Biochemist: The target is probable N-acetyltransferase 14, from bacteria: MIIRLLNNNENPPMDLLLLADPSVDNVEEYLKRGECYVAEMNHQIVGVYVLLATRPKTMEVVNVAVAENYQGKGIGKLLVMHAVNTAKEKGFKTIEIGTGNSSISQLALYQKCGFRITGIDRDYFIRHYDIEIFENGIQCRDMIRLSQEL

The starting design is a minibinder of 72 residues: MKKVTPEEKREAKRIMRELAEEGEITLEAVRERLEGASSSVRQLVGLGIRLYQQYQNEEGLERFEEQVDRLN

Folding the sequences together gives this model.
Amino acid sequence: MIIRLLNNNENPPMDLLLLADPSVDNVEEYLKRGECYVAEMNHQIVGVYVLLATRPKTMEVVNVAVAENYQGKGIGKLLVMHAVNTAKEKGFKTIEIGTGNSSISQLALYQKCGFRITGIDRDYFIRHYDIEIFENGIQCRDMIRLSQEL
Amino acid sequence: MKKVTPEEKREAKRIMRELAEEGEITLEAVRERLEGASSSVRQLVGLGIRLYQQYQNEEGLERFEEQVDRLN
């Protein structure tokens, strides 16, 4: 498996990016300003993450996803750790990630990768989305913010 | 959070059926279909693509349409 920067002439894997974040507008915006990395296996893109510098010395993972057929194989951990190492190599001091209150497996994954919860933006998804989003039978309401010092 | 109109629900379902019929969901196809669409329609289509990918094809589309029908 290889993790690499998406080439400028490649189509971004919209199906994977929208799996993690169902907002087409958000995905288009951070694809313009961020760096998109892809995981390849057998010449297929099986995973993605996007990095965006949000403040001096602070990097954010604004999207991370693994293709459904490849989940449960440790690829998500490899992607998140690759993102952490990339931000460190670029000289960043903090890396952040956010996820919904309903995203139980994501909360577990990020904490296993060294992230700690630093805050909760209550009703984030209620304020920023016109539709209700459900995951694991739980309404997605709050943005859980996590960070790691590098 | 604003309410989604019946017209927006119908438009989102139509766009999702068109994208599903094309077989590959590309940035260009999504961008083209969503040109001029309301924020609610754009969000619903994003949800539809997520469900289509998650539940693979027709089941994903069916689940999407059921969720759209239940929106307040």
């Amino acid at each position: 498996m290889i993790i690499r920067l998406l080439n400028n002439n490649e189509n971004p894997p919209m199906d994977l990016l929208l799996l993690a974040d169902p907002s087409v507008d958000n995905v288009e915006e951070y694809l313009k300003r961020g760096e998109c990395y892809v995981a390849e296996m057998n010449h297929q893109i099986v995973g993605v993450y996007v990095l965006l510098a949000t403040r001096p010395k602070t990097m954010e993972v604004v999207n991370v996803a693994v293709a459904e057929n490849y989940q449960g194989k440790g690829i998500g951990k490899l992607l998140v750790m690759h993102a952490v190492n990339t931000a460190k190599e670029k000289g960043f001091k903090t890396i952040e990630i956010g996820t919904g209150n309903s995203s139980i497996s994501q909360l577990a994954l990020y904490q296993k990768c060294g992230f700690r919860i630093t805050g909760i933006d209550r009703d984030y998804f209620i304020r920023h989305y016109d539709i209700e989003i459900f995951e694991n039978g739980i309404q997605c309401r709050d943005m859980i913010r996590l960070s790691q010092e590098l | 959070m604003k309410k989604v109109t019946p017209e927006e629900k119908r438009e989102a379902k139509r766009i999702m059926r068109e994208l599903a019929e094309e077989g590959e969901i590309t940035l260009e196809a999504v961008r083209e279909r969503l040109e001029g669409a309301s924020s609610s329609v754009r969000q619903l289509v994003g949800l539809g693509i997520r469900l289509y990918q998650q539940y693979q094809n027709e089941e994903g589309l069916e689940r999407f349409e059921e969720q759209v029908d239940r929106l307040n």

How does it sit on the target?

Structural biologist: Every structure and binding outcome here comes from computation, not experiment. On the binder's second helix, Leu27, Val30 and Leu34 cover a patch around target Met14 and Val24, while Arg31 pairs with target Glu28. On its third helix, Ser39, Ser40, Gln43, Leu44 and Leu47 meet the target loop around Asp130 and Ile131. Binder Arg42 forms salt bridges with target Asp25 and Glu28, and binder Arg50 with target Glu135.

Biochemist: Does a binder mutant with isoleucine in place of Leu27 and tyrosine in place of Arg42 keep its affinity intact?

Structural biologist: No, predicted affinity drops. Leu27 originally lies against target Pro12, Met14 and Glu28, and Arg42 supplies a positive charge that tyrosine lacks. The mutant cannot be placed reliably, so its contacts are unknown, and either replacement could be responsible.

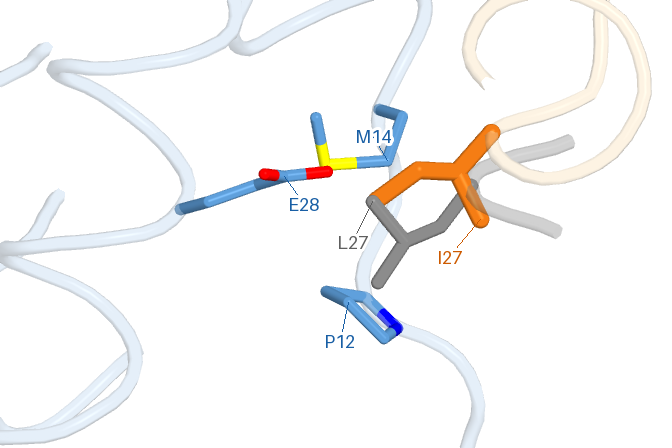
Isoleucine in place of Leu27 near target Pro12, Met14 and Glu28, with the old side chain gray, the new one orange and target residues blue. Each close-up shows one of several predicted models, with close polar atoms joined by dashes; the text follows the consensus of the predictions, so the two can differ.

Biochemist: Would tyrosine in place of Leu71 strengthen the starting design's grip?

Structural biologist: Yes, it strengthens predicted binding, making this the best design so far. Leucine, in the binder's tail, has no lasting contact with the target. Tyrosine reaches target Ile131 and Glu132 and hydrogen bonds to the latter's backbone, so its ring and hydroxyl probably give the tail an anchor.

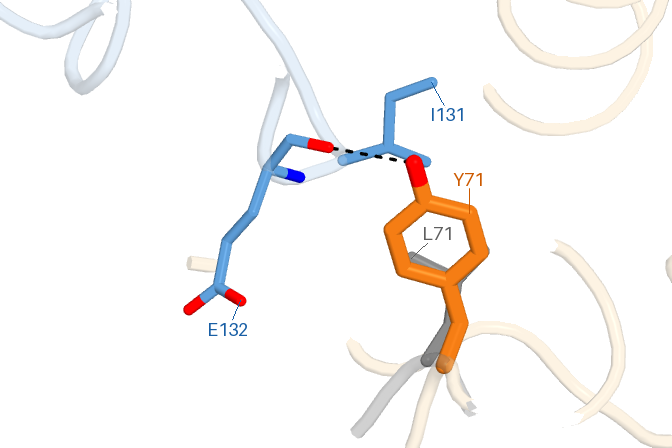
Tyrosine in place of Leu71, with target Ile131 and Glu132.

Biochemist: Does adding isoleucine in place of Val30 and alanine in place of Ser40 hurt binding?

Structural biologist: No, it is predicted to help, and both carry forward. Isoleucine keeps valine's contact with target Val24 and also reaches Met14. Alanine gives up serine's hydrogen bonds to target Asp130 and only grazes it. Fuller hydrophobic packing may outweigh that loss, though the two effects cannot be separated.

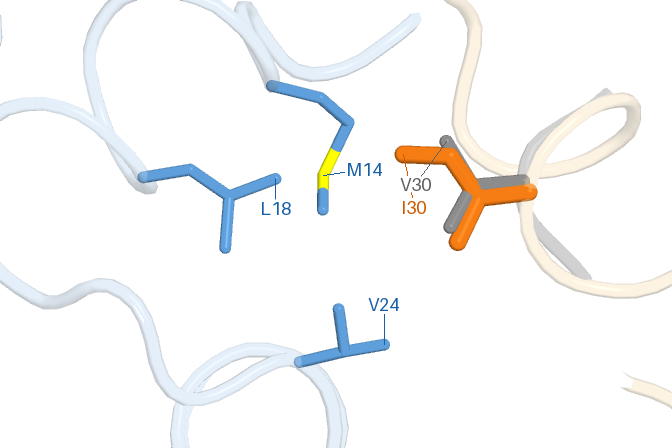
Isoleucine in place of Val30, with target Met14, Leu18 and Val24.

Biochemist: How does glutamate in place of Gln43 look for binding?

Structural biologist: Poor; modelled binding deteriorates against the best design so far. Both side chains nestle against target Tyr129, Asp130 and Ile131 and hydrogen bond to that loop's backbone. Glutamate, however, brings a negative charge close to Asp130, so repulsion is the likely cost.

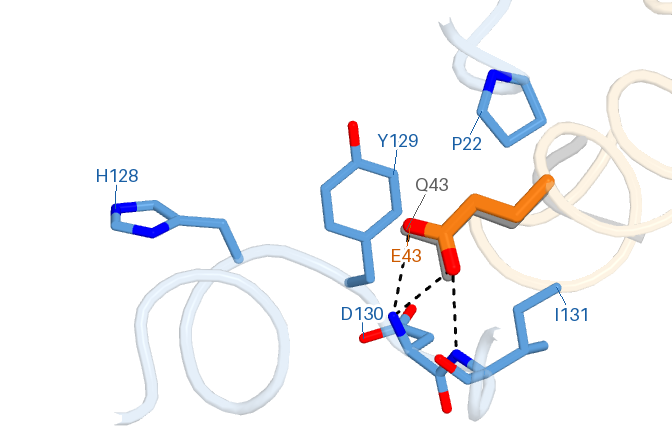
Glutamate in place of Gln43, beside target Tyr129, Asp130 and Ile131.

Biochemist: Do glycine in place of Ala40 and tyrosine in place of Gln43 leave affinity intact?

Structural biologist: No, computed affinity drops sharply, and no trustworthy bound arrangement emerges. Alanine only brushes target Asp130, but glycine could loosen the third helix, while a bulky tyrosine may be unable to reproduce glutamine's hydrogen bonds to the target backbone.

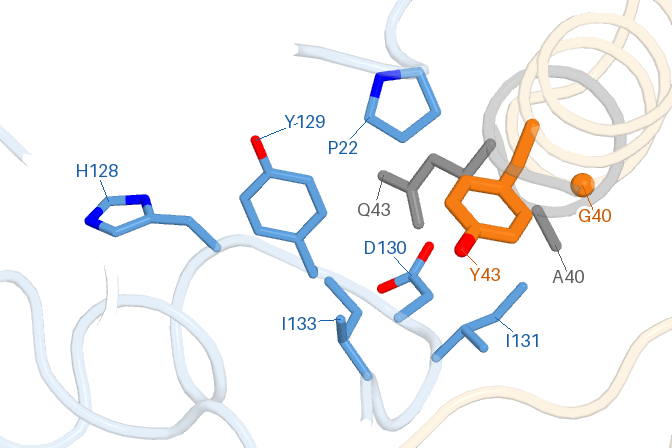
Tyrosine in place of Gln43 and glycine in place of Ala40, near target Tyr129, Asp130 and Ile131.

Biochemist: Would phenylalanine in place of Gly46 strengthen the grip?

Structural biologist: No, it greatly weakens the predicted grip. Gly46, on the third helix, sits just within reach of target Pro22 and Val24. The mutant's placement is too uncertain to read contacts from, but a large ring plausibly has no room where the helix passes so close.

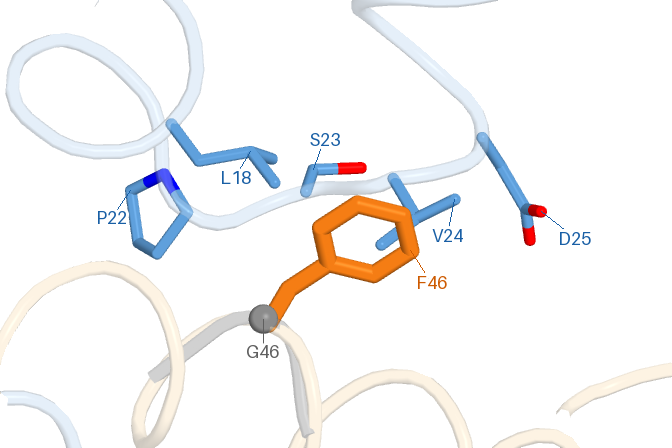
Phenylalanine in place of Gly46, overlaid on the earlier design's pose, near target Pro22, Ser23 and Val24.

Biochemist: Does glutamate in place of Gln54 hurt binding?

Structural biologist: Yes, it is expected to hurt. Either side chain rests on target Leu19 from the third helix, so the contacts do not explain the loss. An added negative charge may be unwelcome on this acidic face of the target.

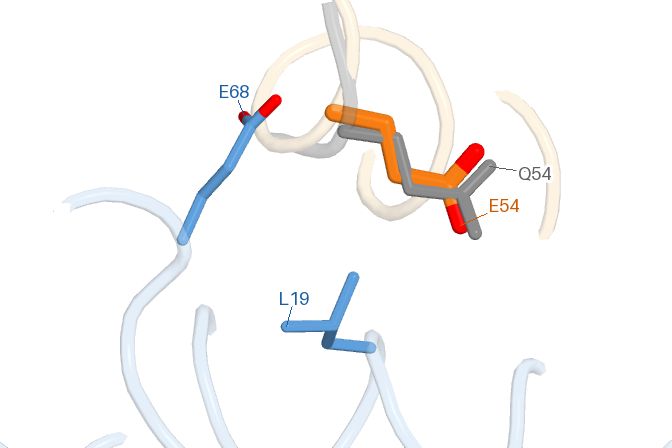
Glutamate in place of Gln54, with target Leu19 and Glu68.

Biochemist: How do glutamine in place of Lys2 and proline in place of Leu44 look?

Structural biologist: Poor; predicted binding declines. The two positions still touch target Asp130 and Ile131, respectively. But binder Gln43 loses its hold on target Ile131, and binder Tyr71 loses its hydrogen bond to target Glu132, although binder Gln67 gains one there. Proline may distort the third helix and shift its neighbours.

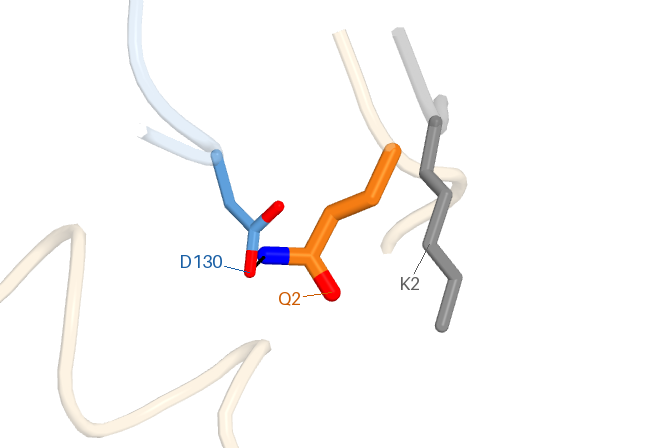
Glutamine in place of Lys2, with target Asp130.

Biochemist: Do proline in place of Gly23 and tyrosine in place of Gln53 leave affinity intact?

Structural biologist: Predicted affinity actually increases, and this becomes the best design so far. Position 23, in a binder loop, has no stable target contact either way. Tyrosine, on the third helix, meets target Asp15 as glutamine does, while binder Leu27 slips off target Pro12. The contacts offer no clear explanation; a stiffer loop or a broader aromatic surface might contribute.

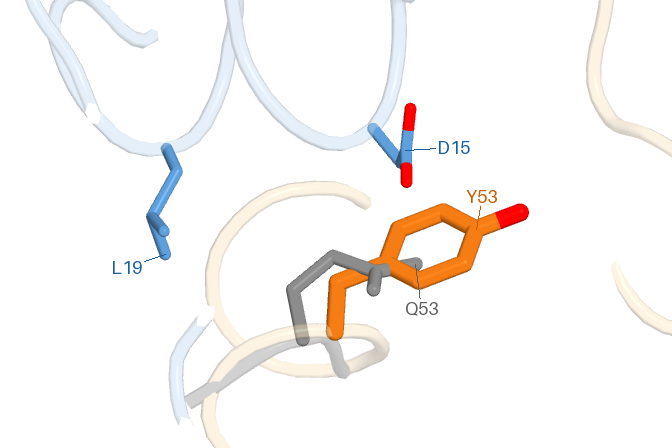
Tyrosine in place of Gln53, with target Asp15 and Leu19.

Biochemist: Would serine in place of Glu24 strengthen that design's grip?

Structural biologist: No, computed binding stays roughly where it is, and glutamate is retained. This loop position loses a glancing contact with target Asn11, while binder Leu27 regains target Pro12. Position 24 seems peripheral to the interface.

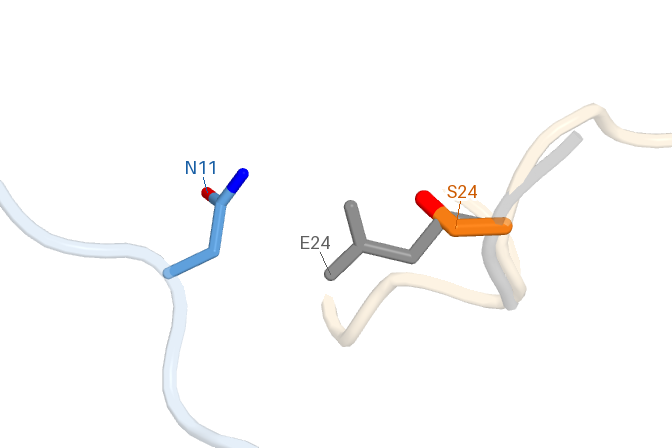
Serine in place of Glu24, with target Asn11.

Biochemist: Do histidine in place of Arg31 and alanine in place of Gly46 hurt binding?

Structural biologist: Yes, predicted binding suffers badly. Histidine touches and hydrogen bonds to target Glu28, but arginine's salt bridge is gone. Alanine presses against target Pro22 and Ser23, where glycine hardly meets the surface. Elsewhere, binder Lys2 leaves target Asp130, and binder Arg50 gains target Leu18 but loses its bonds to Ala20 and Glu135. Even a methyl group may displace the helix, though the lost charge could matter as well.

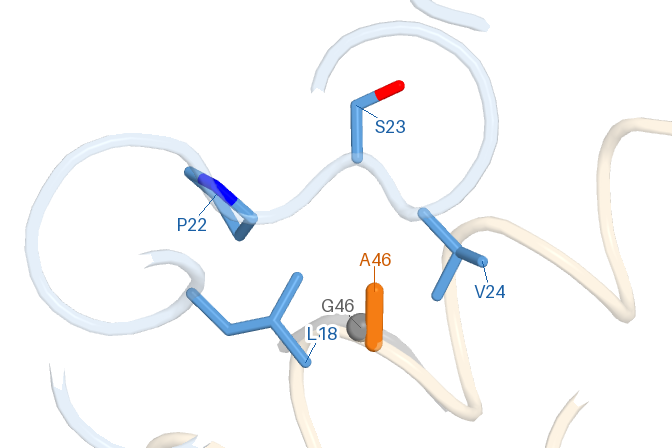
Alanine in place of Gly46, with target Pro22, Ser23 and Val24.

Biochemist: How do threonine in place of Ser39 and aspartate in place of Arg42 look?

Structural biologist: Very poor; modelled binding deteriorates steeply. Threonine touches target Asp130 without serine's hydrogen bond. Aspartate bonds to the backbone of target Val24 and Asp25, but turns a salt bridge with Asp25 into a meeting of like charges. Binder Arg50 also loses its links to target Ala20 and Glu135. New contacts elsewhere apparently cannot make up for these changes.

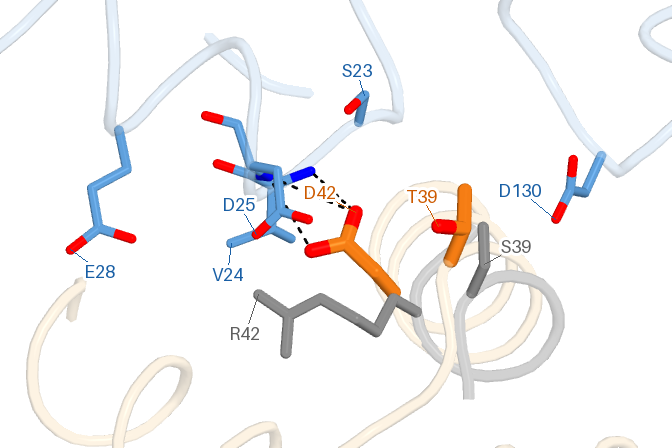
Aspartate in place of Arg42 and threonine in place of Ser39, with target Val24, Asp25 and Asp130.

Biochemist: Do aspartate in place of Lys2 and phenylalanine in place of Leu44 leave affinity intact?

Structural biologist: No, expected affinity falls. Aspartate gives up lysine's contact with target Asp130, perhaps through repulsion, while phenylalanine leans on target Ile131 as leucine does. Binder Met1 leaves target Glu132, and binder Tyr71 moves its hydrogen bond from that residue's backbone to target Asp130, suggesting that both ends of the binder are disturbed.

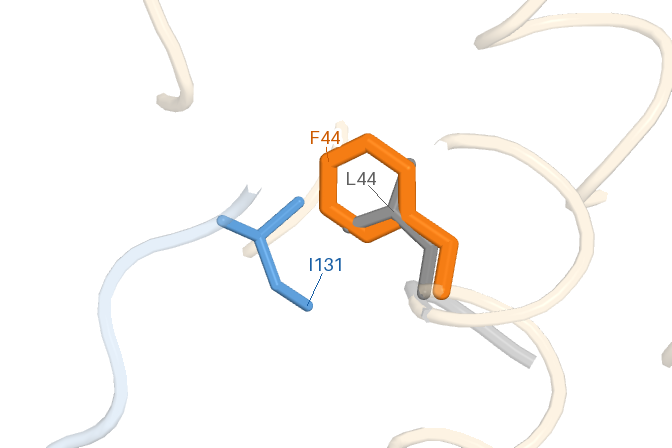
Phenylalanine in place of Leu44, with target Ile131.

Biochemist: Would glutamate in place of Pro6 and alanine in place of Arg50 strengthen the grip?

Structural biologist: No, the predicted grip is far weaker. Position 6, on the first helix, has no settled target contact in either form. Arg50 lies along target Leu19 and Pro22, hydrogen bonds to the backbone of Leu19 and Ala20, and pairs with Glu135. Alanine merely skims target Leu18 and Leu19, so losing that network is the likelier cause.

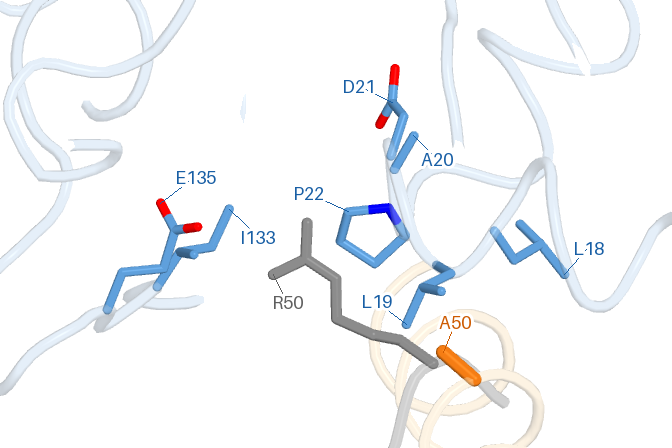
Alanine in place of Arg50, with target Leu19, Ala20, Pro22 and Glu135.

Biochemist: Do methionine in place of Leu27 and phenylalanine in place of Tyr71 hurt binding?

Structural biologist: Yes, computed binding worsens. Methionine keeps leucine's contacts with target Met14 and Glu28 and adds Val27. Phenylalanine stays on target Ile131 but loses both the packing and the hydrogen bond with Glu132. That suggests the tyrosine hydroxyl matters, although methionine may share the blame.

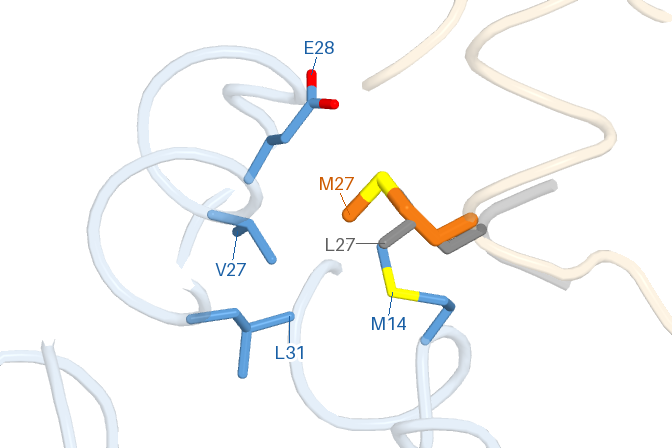
Methionine in place of Leu27, with target Met14, Val27 and Glu28.

Biochemist: How do phenylalanine in place of Val4 and isoleucine in place of Arg50 look?

Structural biologist: Very poor; predicted binding deteriorates greatly, and the mutant has no dependable placement. Val4, in the binder's opening loop, only grazes target Ile131, and a ring's effect there is unclear. Isoleucine, like alanine, cannot supply arginine's salt bridge or side-chain hydrogen bonds, which may explain why both mutants fare so poorly.

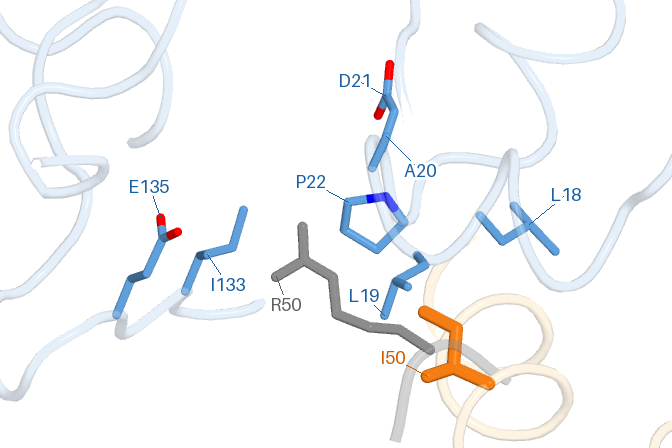
Isoleucine in place of Arg50, near target Leu19, Ala20, Pro22 and Glu135.

Biochemist: Do isoleucine in place of Val4 and isoleucine in place of Leu47 leave affinity intact?

Structural biologist: Yes, predicted affinity is about the same, and neither is carried forward. Position 4 settles more firmly against target Ile131. Position 47 goes from brushing target Pro22 and Ile131 to resting on Pro22 and Ile133. Binder Arg50 loses its hydrogen bond to target Ala20, which may offset the extra packing.

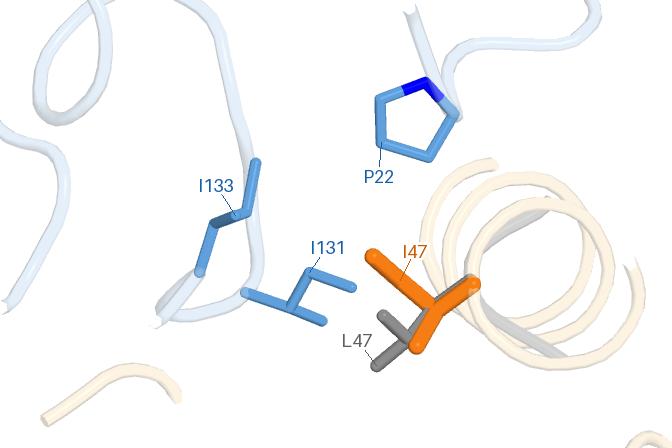
Isoleucine in place of Leu47, with target Pro22, Ile131 and Ile133.

Biochemist: Which design comes out best overall?

Structural biologist: The one carrying Pro23, Ile30, Ala40, Tyr53 and Tyr71. It is predicted to bind far better than the start, with a confidently modelled interface: MKKVTPEEKREAKRIMRELAEEPEITLEAIRERLEGASSAVRQLVGLGIRLYYQYQNEEGLERFEEQVDRYN

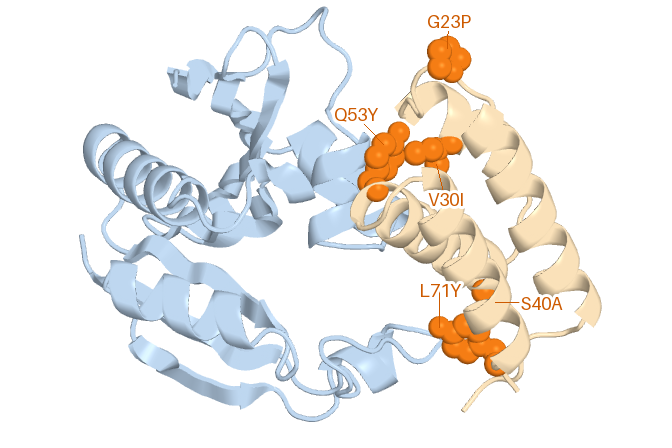
The final complex, with the target pale blue, the binder pale orange and side chains that differ from the start as orange spheres.

Biochemist: So what does this target want from a binder?

Structural biologist: The predictions favor positive or neutral polar side chains facing its acidic surface. That means arginines at binder positions 31, 42 and 50, paired with target Glu28, Asp25 and Glu135, and binder Ser39 and Gln43 hydrogen bonding to the loop around target Asp130. They also favor binder Leu27 and Ile30 over the hydrophobic patch at target Met14 and Val24, Tyr53 against target Asp15, and Tyr71 reaching the backbone of target Glu132. Of the retained replacements, only Tyr71 shows its benefit alone; much of the other evidence comes from paired changes.

They argue against acidic residues at binder positions 42, 43 and 54, proline within the third helix, and removing the polar network of Arg50. At position 46, where that helix runs close to target Pro22, they favor nothing larger than glycine.